Client: My target is molybdenum cofactor guanylyltransferase: MPDALPPCSILILAGGRGQRMGGRDKGLVDWQGEPLIAHVHRAVRPLSDDLVISCNRNQAAYQAYADRLVGDAEADFPGPLAGVIAGLRVARHAWVVVLACDAPLVDRELIEGLLRLAVAGNSAAMVRQGGFWQPMFSVLPKRVLPVLEQAWAAGERSLQKALLREAVQGLECAESDRRLSNFNSPERLQD

My starting binder is: MTFREILDELDDWDFRQIAKQRVLRRAAARGNAAAEDLIRRLNEEGDLSDSDLDILDRIWEELQ

The two are predicted to dock like this:
Amino acid sequence: MPDALPPCSILILAGGRGQRMGGRDKGLVDWQGEPLIAHVHRAVRPLSDDLVISCNRNQAAYQAYADRLVGDAEADFPGPLAGVIAGLRVARHAWVVVLACDAPLVDRELIEGLLRLAVAGNSAAMVRQGGFWQPMFSVLPKRVLPVLEQAWAAGERSLQKALLREAVQGLECAESDRRLSNFNSPERLQD
Amino acid sequence: MTFREILDELDDWDFRQIAKQRVLRRAAARGNAAAEDLIRRLNEEGDLSDSDLDILDRIWEELQ
């Protein structure tokens, strides 16, 4: 009985500052025969009836993987905060899972762990990996939307800093947790 | 190539943050106290200032 989780919306962030790394949209880079977003979609589709992708380009390609698309019309404001605000405005459920579009190893256990933590704390939950917050893997109560909008209006552009002004539960993950790996990392920074 | 030049080539905010985290983690694992300070600042502020990035350039050079 206490293990039942509430319904959630899922928001996948595919927007950047309107540019492609190396001429490619990161969610549409091929891995194992299909784009990275397809792997994320396969993992999350069974978990929600409300899938939203935030993207600023390639809408026709992304539509295959979402119930709805939103744009972050503020292309001059870098970072994920604009996409989260846009997604929260349309999300249908009280809890919203926020995910990167290029982490193809994301799984149900990670998402449910974040959701369970957020619900138990009645707060946002965010992955903490190897001593760093990872806001691209979080669960937000939809009620934080006005707080994020006020932070944005006051000039804040960091999703992480905006969320940490409120209570946030950290889901500790190992540095080596591959569920959190972005598959588009620059090669010159590899170990 | 300086780390700042690498960041300038990245036009995706998420990749820029991942790049900073990777360099700082490698340096902190080697006992670099400046890297430990920058990790705390990145976590508190959500990003690094221009003066923080000057320190990070030196850390990057040491790792090469």

Consultant: All structures and outcomes here are model predictions, not experimental results.

Client: Binder Arg22, in helix 2, hydrogen-bonds to target Ser185. Would you expect R22T to destabilise the complex?

Consultant: No, predicted stability stays about the same. Thr22 only grazes target Leu189, so the hydrogen bond seems dispensable. The starting design remains the template.

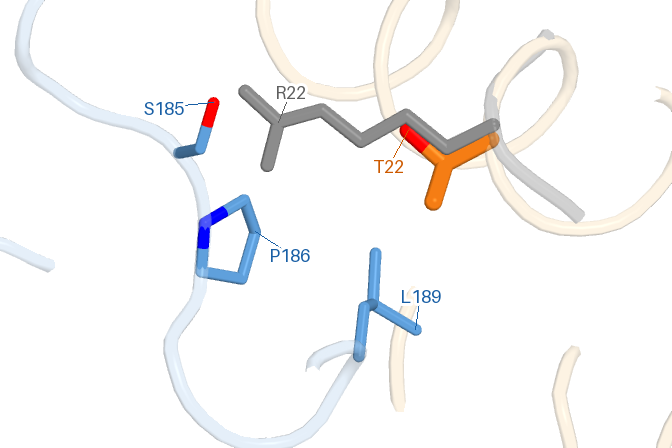
R22T near target Ser185, Pro186 and Leu189, with the old side chain gray, the new one orange and target residues blue. Throughout, dashed lines are the polar contacts of just the one model drawn; a bond that most other predictions lack is treated as absent in the text.

Client: Binder Phe15, in helix 2, rests against target Lys26 and Asn184. Would you keep F15D or drop it?

Consultant: Keep it as the new template; predicted binding improves. Asp15 forms a salt bridge with Lys26, which probably outweighs the lost packing and any repulsion from nearby target Asp102.

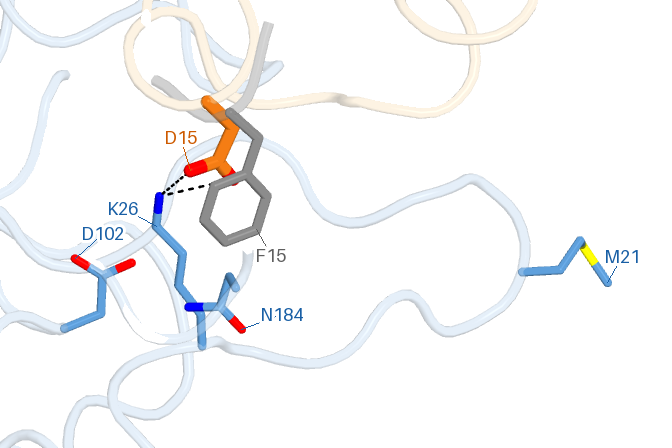
F15D with target Lys26, Asp102 and Asn184.

Client: Binder Asp14 pairs with target Lys26, touches Met136 and lies near Asp102. Binder Glu44, in helix 3, has no steady contact. Does D14R+E44A give better affinity than the template?

Consultant: Yes, better predicted affinity, so both mutations carry forward. Arg14 forms a salt bridge with target Asp102, hydrogen-bonds to Leu180's backbone and fits against Ala100, Met136, Phe137 and Asn182. Ala44 merely brushes target Lys161. Turning repulsion into attraction may help, though this pair alone cannot assign credit.

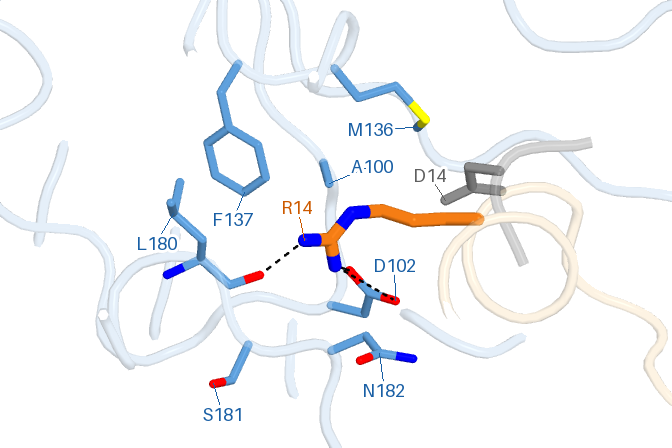
D14R with target Ala100, Asp102, Met136, Phe137, Leu180 and Asn182.

Client: Is R14D, which replaces that arginine beside target Asp102, worth synthesizing for tighter binding?

Consultant: No, it is predicted to bind worse. Asp14 faces Asp102's like charge again and retains packing only with target Met136. Since binder Ala44 is still present, this supports Arg14 as a source of the previous gain.

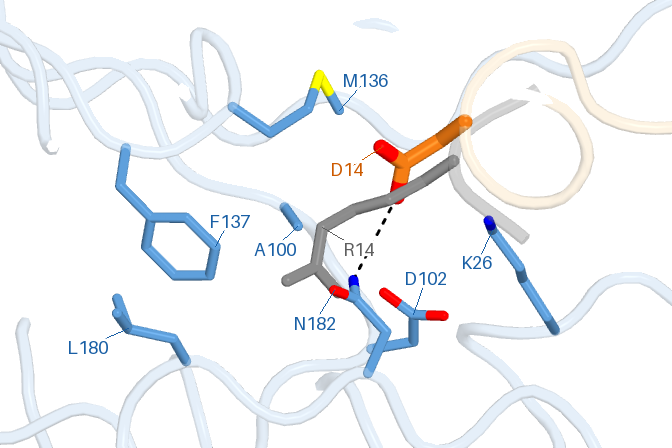
R14D with target Lys26, Asp102 and Met136.

Client: Binder Leu42, in helix 3, touches target Phe132, and its backbone hydrogen-bonds to Gln160. Should I expect L42Q to boost binding?

Consultant: No, expect little change, so Leu42 stays. Gln42 preserves both contacts, plausibly because glutamine can also lie against a ring and the backbone bond needs no particular side chain.

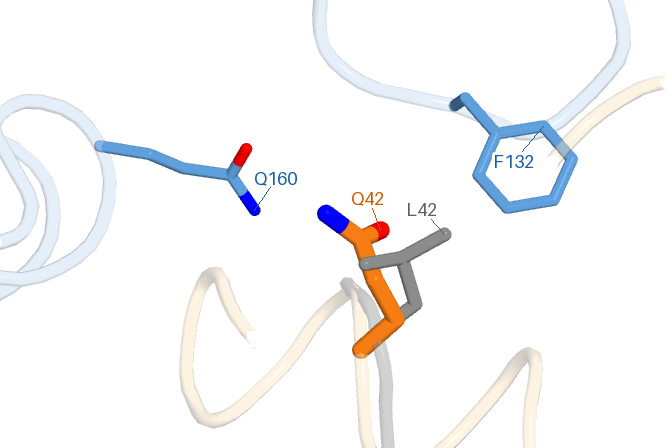
L42Q with target Phe132 and Gln160.

Client: Back at binder Arg14, with its links to target Asp102 and Leu180, would R14K destabilise the complex?

Consultant: No, computed stability is about equal, and the template keeps arginine. Lys14 retains the salt bridge and most of the packing, but loses target Leu180 and Asn182. A positive charge on a long side chain seems to be what counts.

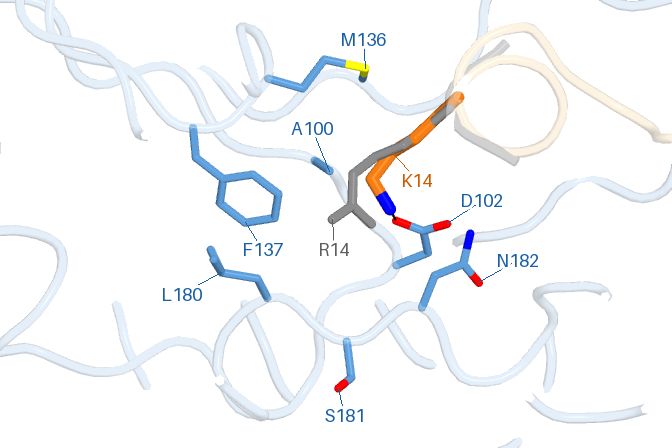
R14K with target Ala100, Asp102, Leu180 and Asn182.

Client: In helix 2, binder Trp13 covers target Gly79, Pro80 and Met136, while binder Gln21 touches Phe132 and hydrogen-bonds to Gln134. Keep or drop W13F+Q21R?

Consultant: Drop it; predicted binding suffers greatly. The smaller Phe13 loses Gly79, and Arg21 still touches Phe132 but loses the Gln134 bond. Either mutation could be responsible.

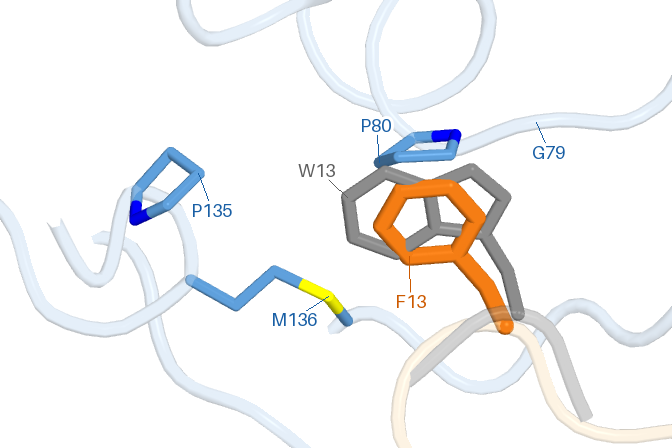
W13F with target Gly79, Pro80 and Met136.

Client: Does Q21R alone, replacing target Gln134's partner, give better affinity than the template?

Consultant: No, far poorer predicted affinity, even with binder Trp13 intact. The Gln134 bond disappears again, as does binder Leu42's backbone bond to target Gln160. Arginine's longer, charged side chain probably cannot reproduce the fit of glutamine's amide.

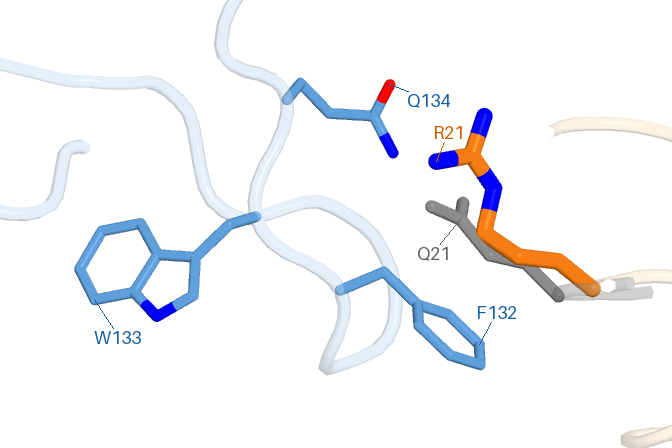
Q21R with target Phe132, Trp133 and Gln134.

Client: Is W13F+Q21M worth synthesizing? It changes those same residues facing target Pro80 and Gln134.

Consultant: No, it is predicted to bind far worse. Phe13 now touches only Pro80. Met21 reaches target Phe132 but has no amide to bond with Gln134. That may explain the decline, although W13F's own share remains unknown.

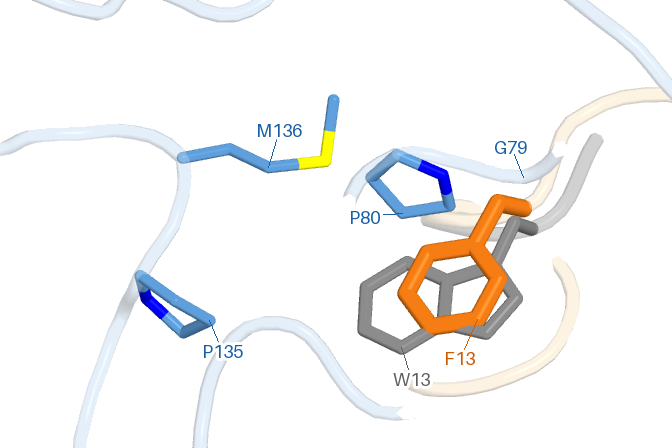
W13F with target Gly79, Pro80 and Met136.

Client: In helix 3, binder Ile39 leans on target Phe132, and binder Glu45 forms a salt bridge with Lys161. Should I expect I39V+E45S to boost binding?

Consultant: No, expect a decline. Val39 still meets Phe132, while Ser45 makes a backbone hydrogen bond to target Ser158 but no salt bridge. The lost charge pairing is a plausible cause, though the smaller valine could contribute.

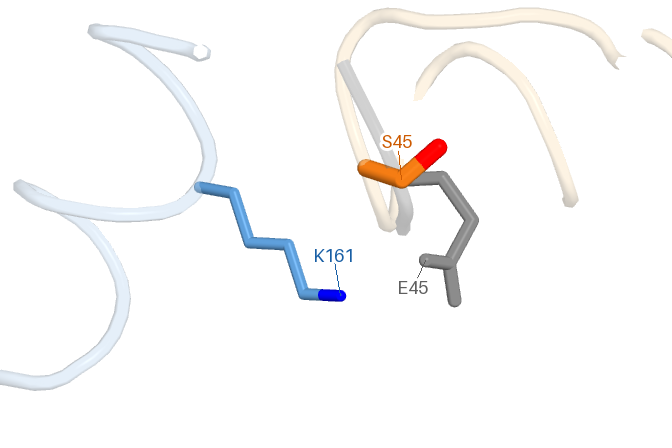
E45S with target Lys161.

Client: In the current template, binder Arg22 only skims target Asn182 and Leu189. Would R22E destabilise the complex?

Consultant: No, modelled stability hardly moves, and the template is unchanged. Glu22 just grazes Leu189. With threonine and a reversed charge both tolerated, this position appears peripheral.

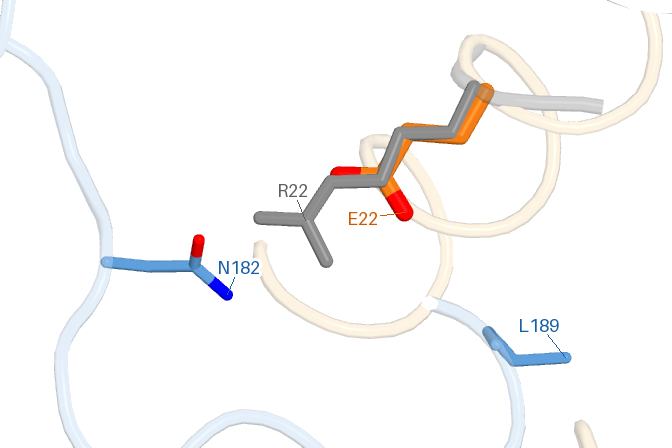
R22E with target Asn182 and Leu189.

Client: Binder Gly46, in the loop after helix 3, lightly touches target Ser158 and Gln160. Would you keep G46N?

Consultant: Drop it; predicted binding suffers. Asn46 hydrogen-bonds to Ser158 and presses against Gln160, but binder Leu42 loses its backbone bond to Gln160. The added side chain may crowd this turn, cancelling the benefit of new contacts.

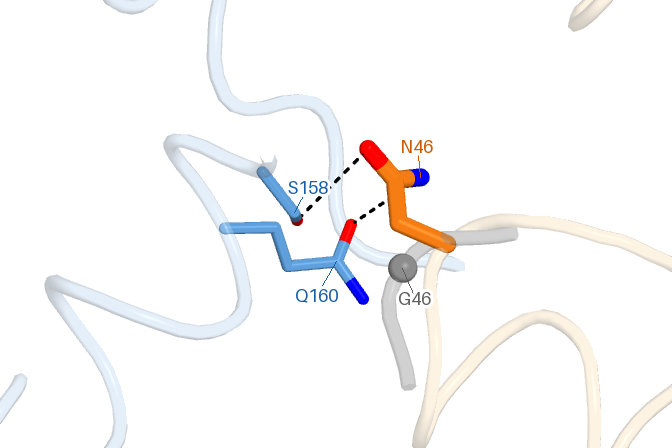
G46N with target Ser158 and Gln160.

Client: Binder Asn43 hydrogen-bonds to target Gly131's backbone and, through its own backbone, to Gln160, while touching Phe132 and Trp133. Binder Glu45 pairs with Lys161. Does N43E+E45Q improve affinity?

Consultant: No, predicted affinity is poorer. Glu43 gains a salt bridge with target Arg128 and keeps Gln160, but abandons Gly131, Phe132 and Trp133. Gln45 offers Lys161 only a neutral hydrogen bond. Either loss might outweigh the new bridge.

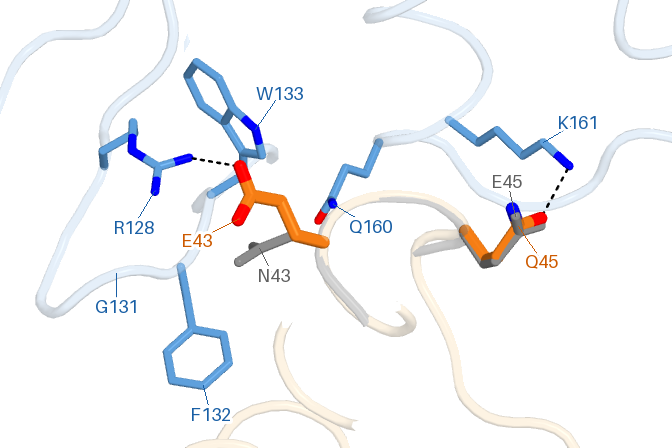
N43E+E45Q with target Arg128, Gly131, Phe132, Trp133, Gln160 and Lys161.

Client: Binder Arg14 engages target Asp102 and Leu180, while binder Leu24, also in helix 2, scarcely reaches Phe132. Is R14F+L24M worth synthesizing?

Consultant: No, it is predicted to bind worse. Met24 settles against Phe132, and Phe14 retains much of arginine's packing but neither polar link. Bulk without charge seems insufficient at position 14, though the mutations' effects cannot be separated.

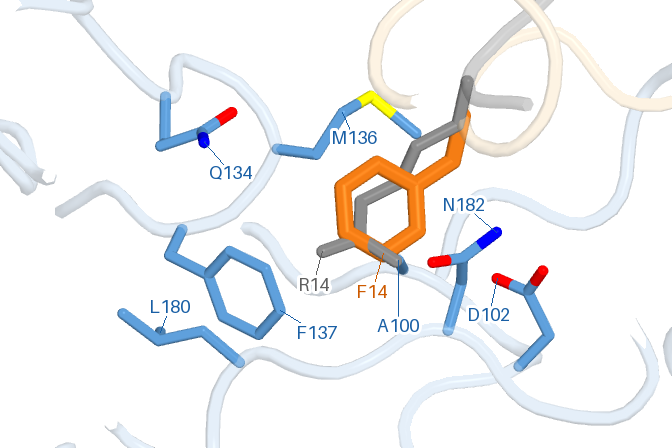
R14F with target Asp102, Met136, Phe137 and Leu180.

Client: Binder Asp11, in the loop before helix 2, shares a backbone hydrogen bond with target Arg17. Should I expect D11T to boost binding?

Consultant: Yes, a boost is predicted, and this becomes the template. Thr11 loses that bond and only brushes target Gly23, so its own contacts don't explain the gain. Binder Trp13 now reaches target Pro78, but it also does so in mutants that bring no improvement.

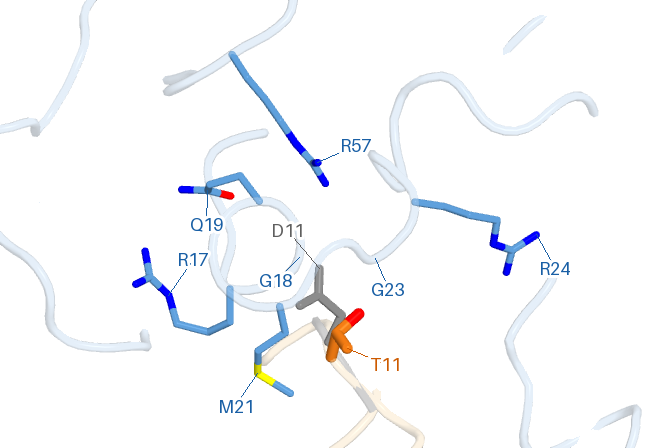
D11T with target Arg17 and Gly23.

Client: Binder Gln21 still touches target Phe132 and bonds to Gln134. Would Q21I destabilise the complex?

Consultant: Yes, a large destabilisation is predicted. Ile21 keeps Phe132 but cannot hydrogen-bond to Gln134, and binder Leu42 again loses its bond to target Gln160. Every replacement here touches Phe132 yet forfeits Gln134, suggesting that the amide is what matters.

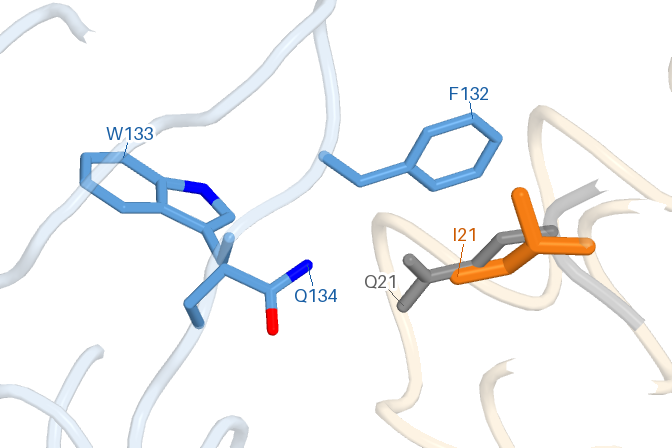
Q21I with target Phe132, Trp133 and Gln134.

Client: Which design is best overall?

Consultant: The one carrying D11T+D14R+F15D+E44A, predicted to bind far better than the start: MTFREILDELTDWRDRQIAKQRVLRRAAARGNAAAEDLIRRLNAEGDLSDSDLDILDRIWEELQ

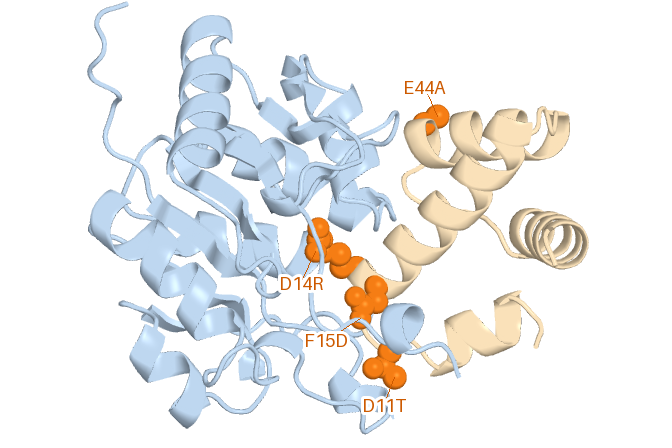
The final complex, with the target pale blue, the binder pale orange and side chains that differ from the start as orange spheres.

Client: What does this target want from a binder?

Consultant: In binder helix 2, the predictions favor glutamine at 21 for target Gln134, arginine or lysine at 14 for target Asp102, and aspartate at 15 for target Lys26. Threonine is preferred to aspartate at binder position 11, for unclear reasons.

They also favor retaining binder Trp13 over target Pro80 and Met136, Ile39 and Asn43 around target Phe132, and Glu45 beside target Lys161, although these change only in paired mutations. Binder position 22 is tolerant, and 42 accepts leucine or glutamine.

The things to avoid are replacing binder Gln21, putting an acid or probably an uncharged ring at 14, and adding bulk at binder Gly46.